Target, response regulator receiver protein from Beijerinckiaceae: MASALAVQNIQKPRLLIVEDEPFILLTLEDMLSDLGCTVAGSVTRVSEALDFIERESIDGALLDVNLGHQKIDPVADRLAALGQPFIFTTGYGPSGVPPTHNQRPVLQKPFRMDDLAKILRAEFKLDLITLDS

Starting minibinder: MSLQEIFEKVEKKVKEFAEVAEKGLSKENKKKMDKIAEELLELFELSPIIGMPFRGALDRYVEKGNPEKSAEAMLRKAKKFRNLLDELNQ

Here is the predicted structure of the unmutated complex.
């Protein structure tokens, strides 16, 4: 049996990203990979996110509140109903965060790797790999 | 300056950094890498979108003293951004 530390380092959390700006999406994918996460999917539309959640097992999601004319509320509602953790990202503060989910963490863009890692550890209860010093 | 113009400057500086890092440790090479790192930080201030993915990779050198790990990470990110820009510009 591998040690508890070794098991933590082998298991890669699987995360969904909902983000419609292509450079930010690429950046999030890269940051999550650096933290030892697997990006299970990246979608740009609410309907795609809902379909993904029904088809795939995930350990958490990053939900952009700024998806053009689309409200993120249905995705947040569905994840909450499934007991799946999630955080919001935003470019303009908390505007657009669904009121029924206003206690969820919000990460304002631009953010650093350390900010992302702290929120993921706290909200998703994940043992992310430690970045080398 | 456009997002693409800022990225192209970052790409060029990342390649220069990596070339110096490959030549090994010397006082001269360390000074060159420090100068390039300062120039990169200035470019990151011009564009948060460009700076966000590269800042952590650069900090592997600036804060942790690991030029080879920093160069490897920055080159990987630059290649991904170049590919995305090429797709968007078709």
């Amino acid at each position: 049996m591998a040690s508890a530390l070794a098991v933590q380092n082998i298991q890669k959390p699987r995360l969904l990203i909902v983000e419609d700006e292509p450079f930010i999406l690429l950046t999030l994918e890269d940051m999550l990979s650096d933290l030892g996460c697997t990006v299970a999917g990246s979608v740009t539309r609410v309907s795609e996110a809902l379909d993904f959640i029904e088809r795939e097992s995930i350990d958490g999601a990053l939900l952009d509140v700024n998806l053009g004319h689309q409200k993120i509320d249905p995705v947040a509602d569905r994840l909450a109903a499934l007991g799946q953790p999630f955080i919001f990202t935003t470019g303009y503060g908390p505007s657009g965060v669904p009121p029924t989910h206003n206690q969820r963490p919000v990460l304002q863009k631009p953010f650093r790797m350390d900010d992302l890692a702290k929120i993921l550890r706290a909200e998703f209860k994940l043992d992310l790999i430690t970045l080398d010093s | 300056m456009s997002l693409q113009e800022i990225f192209e400057k970052v790409e060029k500086k990342v390649k220069e950094f990596a070339e110096v890092a490959e030549k090994g440790l010397s006082k001269e090479n360390k000074k060159k890498m420090d100068k390039i790192a300062e120039e990169l930080l200035e470019l990151f201030e011009l564009s948060p979108i460009i700076g966000m993915p590269f800042r952590g990779a650069l900090d592997r050198y600036v804060e942790k003293g690991n030029p080879e790990k920093s160069a490897e990470a920055m080159l990987r990110k630059a290649k991904k951004f170049r590919n995305l820009l090429d797709e968007l510009n078709q």

Every structure and every change in binding reported here is a computed prediction, not a measurement.

## Candidate 1: K80V

Binder K80, in helix 4, lies against target L26 and forms a salt bridge with target D30. Judged against the parent, the best design so far, K80V confers greatly diminished predicted binding.

The candidate has no reliable modelled pose. Valine is short, uncharged and poorly suited to helices, and some combination of these traits may be responsible. K80 stays.

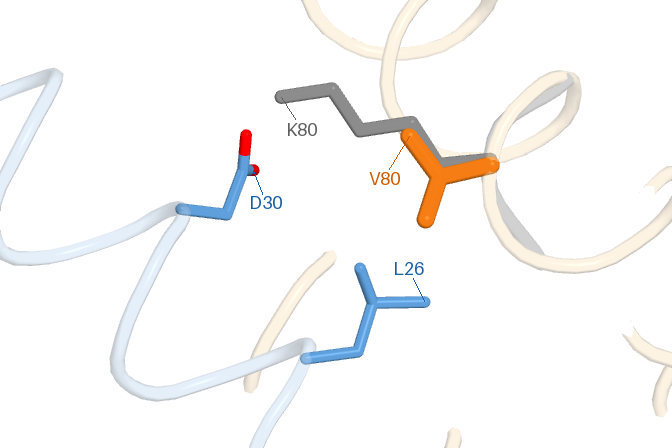
K80V laid onto the parent's pose, with the old side chain gray, the new one orange, and target L26 and D30 blue. In every panel, a dashed line is a polar contact in that particular model; the discussion ignores those that don't recur across predictions.

## Candidate 2: L84V

Binder L84, in helix 4, touches a hydrophobic patch made of target P22, F23 and L26. When the binder is modified through L84V, its predicted affinity falls.

The new contacts are uncertain. Valine is also hydrophobic but one carbon smaller, so it probably lacks the reach this patch requires. Leucine is kept.

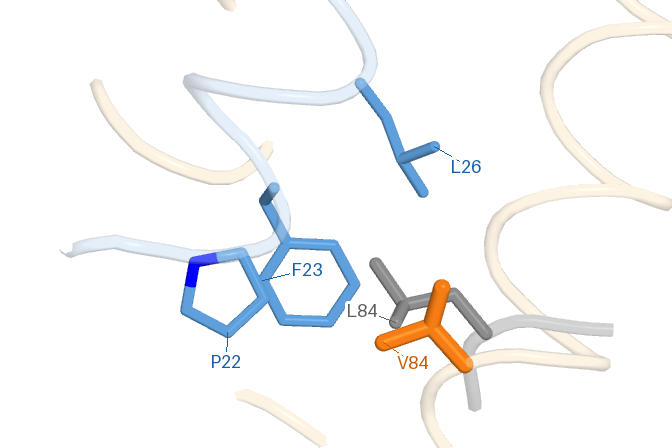
L84V beside target P22, F23 and L26.

## Candidate 3: K77Q

Binder K77, in helix 4, rests on target D30 and forms salt bridges with both D30 and D34. The takeaway for K77Q is that predicted binding deteriorates.

No dependable pose emerges. Glutamine can donate hydrogen bonds, but it presumably cannot reproduce the way lysine fits and pairs with these acids. The parent is unchanged.

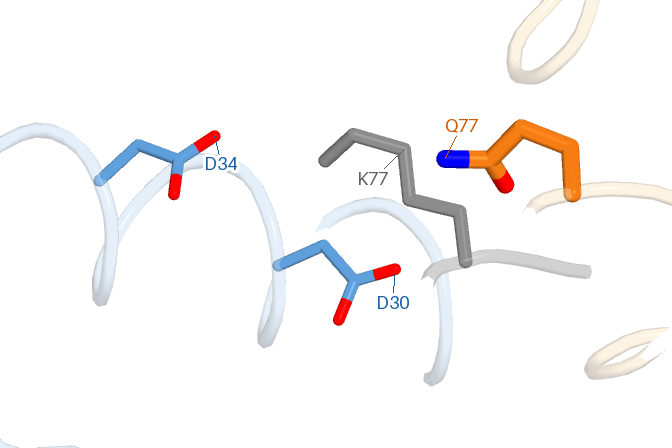
K77Q beside target D30 and D34.

## Candidate 4: M52L

Binder M52, in helix 3, nestles against target T27, P110 and F111. On this target, M52L is a predicted impairment.

The candidate cannot be placed with confidence. A plausible reason is shape: unbranched, flexible methionine can follow a surface that branched leucine cannot. Methionine stays.

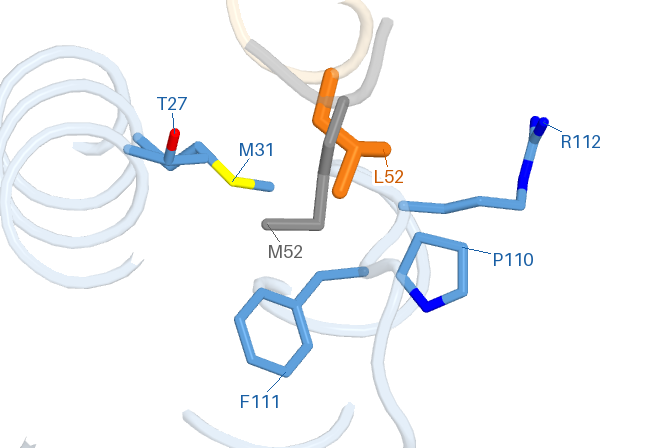
M52L among target T27, M31, P110, F111 and R112.

## Candidate 5: D59W

Binder D59, in helix 3, forms a salt bridge with target R112. Relative to the parent, D59W confers much weaker predicted binding.

The bound arrangement is unresolved. Tryptophan removes the negative charge facing the arginine and adds a bulky ring, and both changes may be costly. The replacement is dropped.

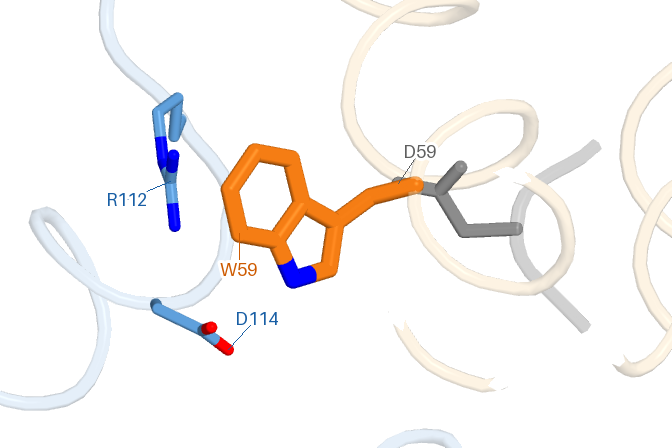
D59W near target R112 and D114.

## Candidate 6: L88F

Binder L88, near the end of helix 4, contacts target F23. With L88F, the binder's computed affinity falls.

There is no trustworthy pose in which to inspect the new ring. Two aromatic side chains can pack well together, but this site may lack the space or angle for it. Leucine remains.

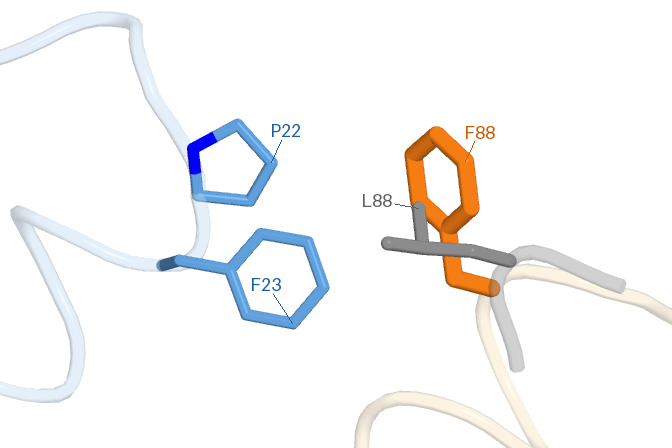
L88F laid onto the parent's pose, beside target P22 and F23.

## Candidate 7: L84F

Binder L84 still spans target P22, F23 and L26. For L84F, the result is that predicted binding holds steady.

F84 touches target P22 and L26 but not F23. Binder L85 and L88 also lose target F23, while binder I50 gains it and binder F81 gains target T27. The gains and losses appear to cancel. Together with L84V, this suggests that the position tolerates extra bulk better than shorter reach. The parent keeps leucine.

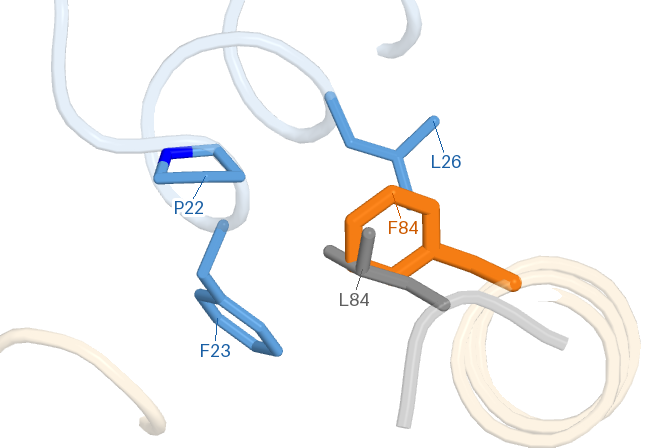
L84F beside target P22, F23 and L26.

## Candidate 8: D59A

Binder D59 pairs its charge with target R112 in the parent. The modelled effect of D59A is impaired binding.

The pose is again uncertain. Alanine is small and favors helices, so the missing charge is the likely cause. The larger loss with tryptophan may reflect the added burden of bulk. Aspartate is retained.

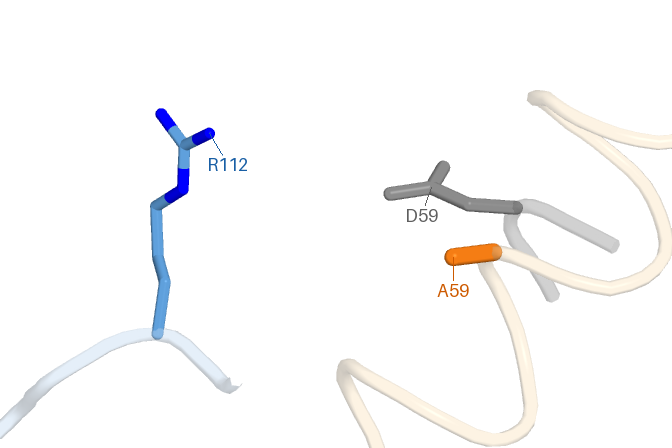
D59A beside target R112.

## Candidate 9: N66D

Binder N66 sits in a loop and makes no lasting contact with the target. Judged against the parent, N66D confers essentially no change in predicted binding.

D66 finds no target partner either, which probably explains why the added charge matters little. It is not carried forward.

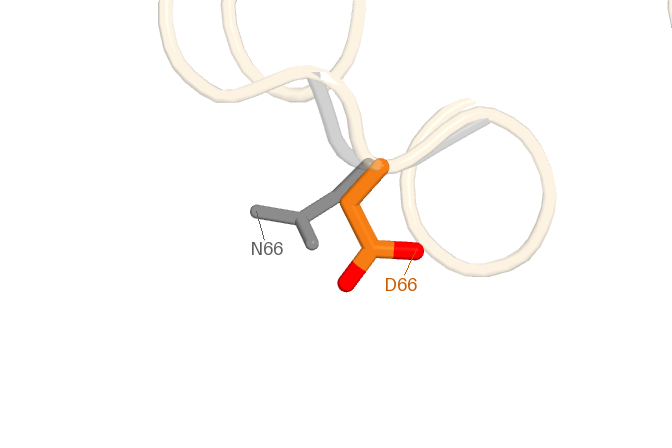
N66D, with the parent laid onto the new pose and no target residue near enough to draw.

## Candidate 10: G56D

Binder G56, in helix 3, has no side chain and no persistent target contact. When the binder is modified through G56D, its predicted affinity rises sharply.

D56 lies against target R112, forms a salt bridge with it, and hydrogen-bonds to the backbone of target M113. Elsewhere, binder I50 gains target F23, binder F81 gains target T27, and binder L88 loses target F23. The carboxylate probably anchors the helix by engaging a positive charge and a backbone group at once. This candidate becomes the parent.

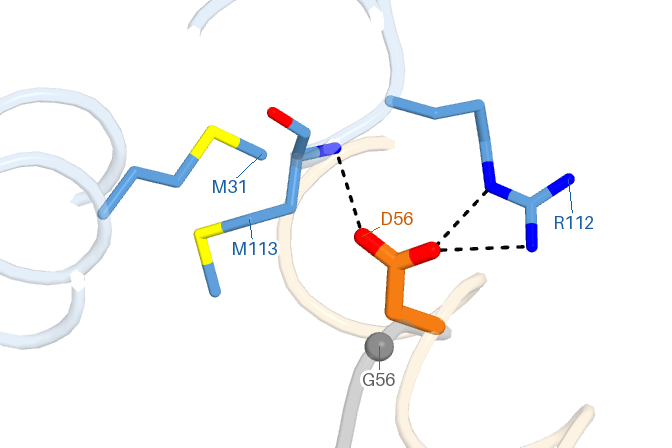
G56D among target M31, R112 and M113.

## Candidate 11: K80N

In the new parent, binder K80 retains its salt bridge with target D30 but no longer rests on target L26. The takeaway for K80N is that predicted binding stays about level.

N80 only grazes target L26. Binder L3 and L88 gain target F23, while binder I50 loses it and binder F81 loses target L26 and T27. The salt bridge thus seems dispensable here. The contrast with K80V may reflect the different side chain or support from binder D56; because the parents differ, the two cannot be separated. Lysine stays.

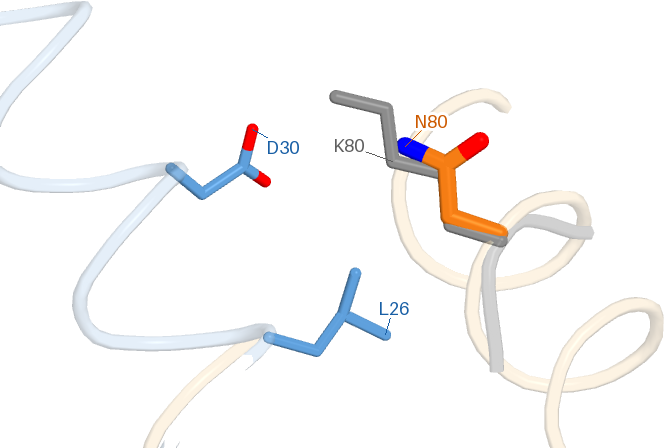
K80N beside target L26 and D30.

## Candidate 12: K77R

Binder K77 now makes only glancing contact with target D30. On this target, K77R is expected to impair binding.

R77 forms a salt bridge with target D34, so the contacts do not explain the loss. Since glutamine also does worse, lysine's particular shape may count as well as its charge. The replacement is discarded.

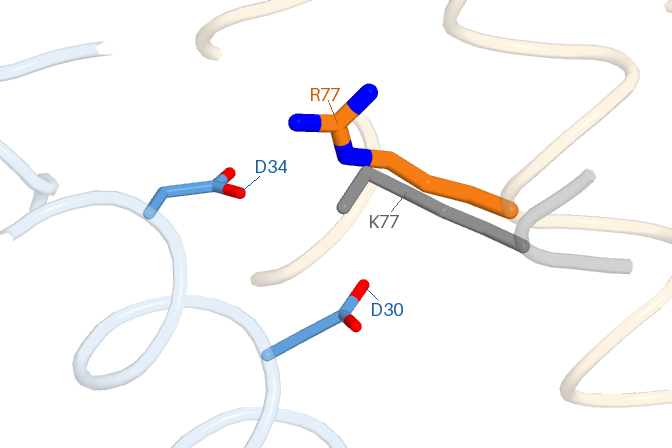
K77R beside target D30 and D34.

## Candidate 13: I49N

Binder I49, in helix 3, sits against target E21 and I24 in the current parent. Compared with that parent, I49N confers greatly diminished predicted binding.

N49 keeps only target I24, and binder F81 loses target T27. A polar amide is costly to bury without hydrogen-bond partners, so it is probably a poor substitute for isoleucine's hydrophobic surface. Isoleucine stays.

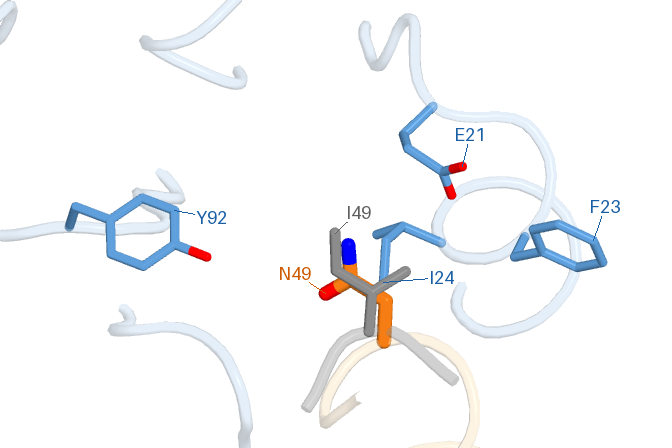
I49N among target E21, F23, I24 and Y92.

## Candidate 14: K15E

Binder K15, in helix 1, does not consistently touch the target. With K15E, computed affinity holds steady.

E15 likewise stays out of contact, apparently too distant for the charge reversal to matter. The parent is unchanged.

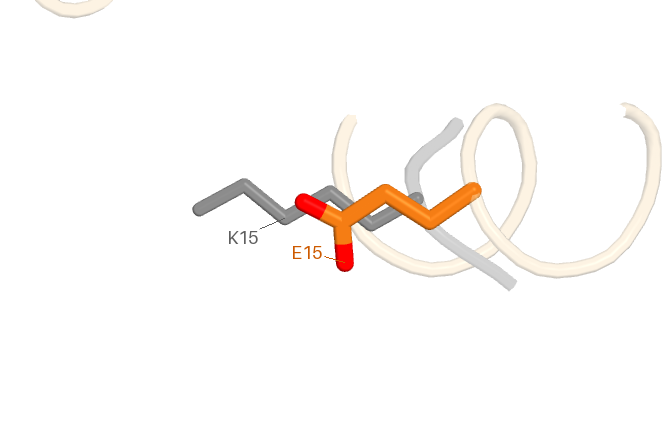
K15E, with no target residue close enough to show.

## Candidate 15: D56E

Binder D56 engages both the side chain of target R112 and the backbone of target M113. For D56E, the result is that predicted binding deteriorates severely.

E56 leans on target M113 but makes neither the salt bridge nor the backbone hydrogen bond. The charge is the same, so the extra methylene probably carries the carboxylate past the spot where it can reach both partners. Aspartate is kept.

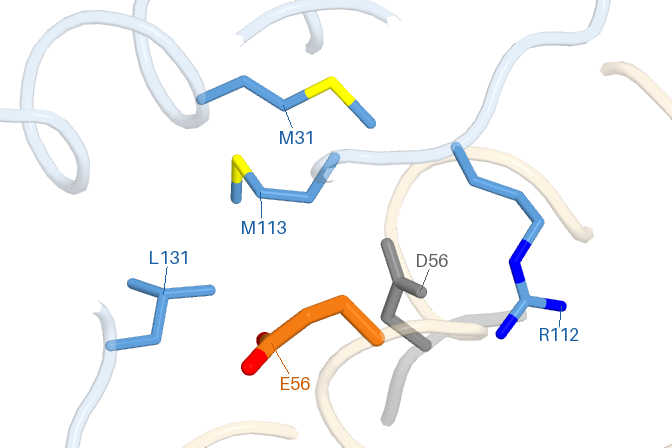
D56E among target M31, R112, M113 and L131.

## Candidate 16: P53F

Binder P53, in helix 3, touches target T27. On this target, P53F is a predicted improvement.

F53 extends across target L26, T27 and D30. Binder L3 and L88 regain target F23, while binder I50 loses it and binder F81 loses target L26. Binder D56 lies less closely against target R112 but keeps the salt bridge. The broader ring probably covers more of the target helix, and removing proline may also steady the binder's own helix. This candidate, carrying G56D+P53F, becomes the parent.

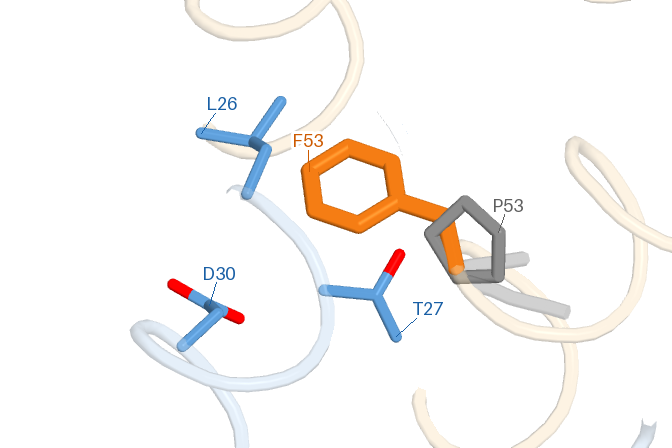
P53F beside target L26, T27 and D30.

## Candidate 17: K27E

Binder K27, in helix 2, has no regular partner on the target. Judged against the parent, K27E confers no appreciable change in predicted binding.

E27 gains no partner, which suggests that charge at this position has little bearing on the interface. Lysine remains.

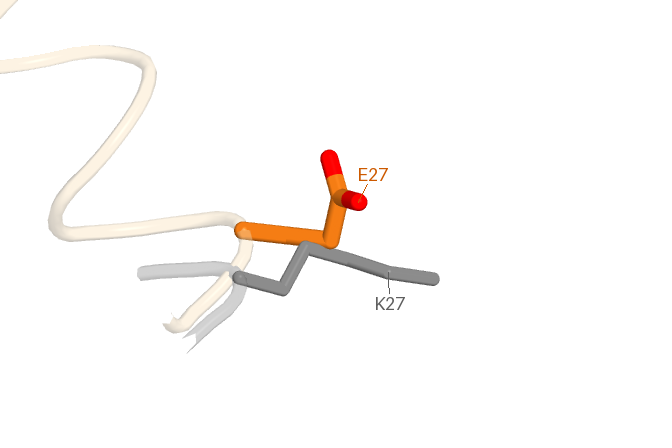
K27E, with no target residue within drawing range.

## Candidate 18: L40I

Binder L40, also in helix 2, makes no sustained target contact. When the binder is modified through L40I, its modelled affinity stays about the same.

I40 remains off the interface. A salt bridge appears elsewhere, between binder R76 and target D30, but seemingly adds little. The replacement is not adopted.

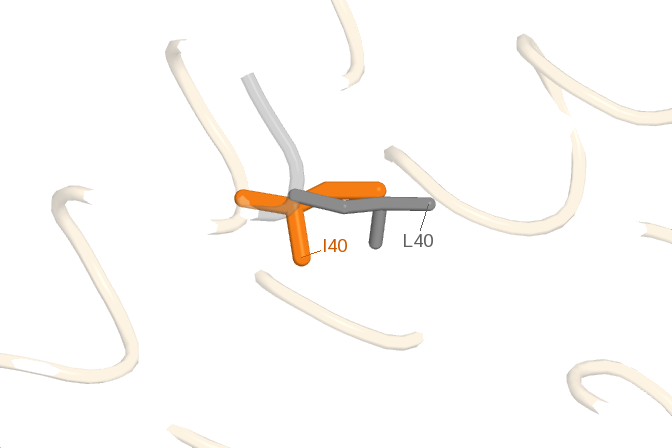
L40I, with no target residue near enough to appear.

## Candidate 19: R60G

Binder R60, in helix 3, just brushes S133 at the end of the target chain. The takeaway for R60G is that predicted binding holds steady.

G60 has no lasting target contact, so the arginine's light touch probably contributes little. The parent keeps arginine.

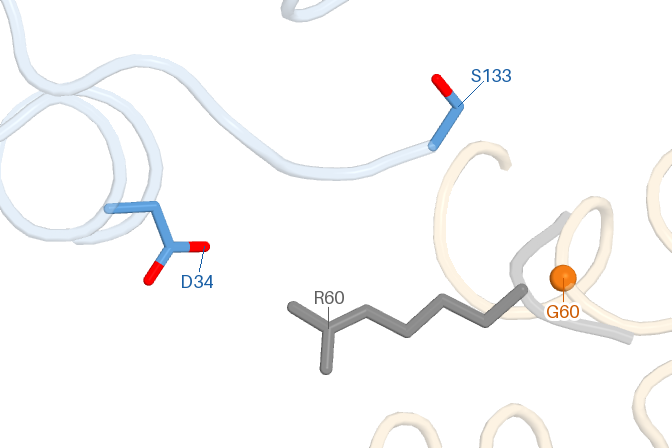
R60G near target D34 and S133.

## The final design

The best design carries G56D+P53F. It is predicted to bind far better than the starting minibinder, and its interface is modelled with confidence.

Final sequence: MSLQEIFEKVEKKVKEFAEVAEKGLSKENKKKMDKIAEELLELFELSPIIGMFFRDALDRYVEKGNPEKSAEAMLRKAKKFRNLLDELNQ

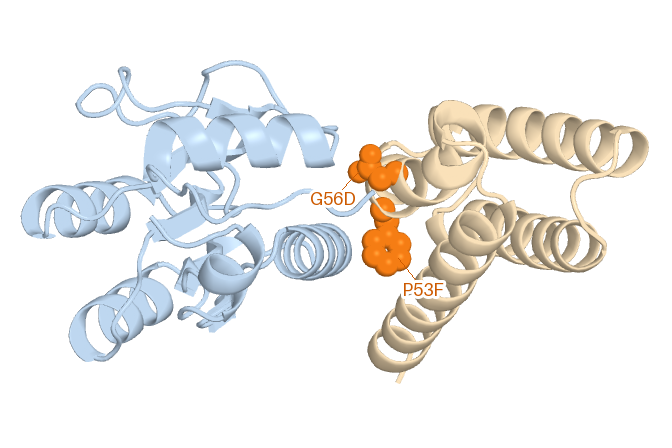
The whole final complex, with the target pale blue, the binder pale orange, and the side chains of G56D+P53F as orange spheres.

## What this target wants from a binder

The predictions favor acidic side chains on binder helix 3 facing target R112. Aspartate at binder position 56 gives the largest computed gain and also reaches the backbone of target M113, while aspartate at binder position 59 supplies another salt bridge. Lengthening the first to glutamate, or exchanging the second for alanine or tryptophan, is disfavored.

They also favor well-fitted hydrophobic cover over the target surface from P22 to T27 and at P110 and F111. On the binder, this means isoleucine at 49, flexible methionine at 52, phenylalanine at 53, and leucine at 84 and 88, with L3, F81 and L85 completing the cluster around target F23. The binder replacements to avoid are polar asparagine at 49, branched leucine at 52, short valine at 84 and phenylalanine at 88, although that ring is tolerated at 84.

Near target D30 and D34, the predictions prefer lysine at binder position 77 to glutamine or arginine. Binder position 80 accepts lysine or, with D56 present, asparagine, whereas valine is strongly disfavored in the starting design. The replacements tried at binder positions with little or no target contact leave predicted binding about where it is.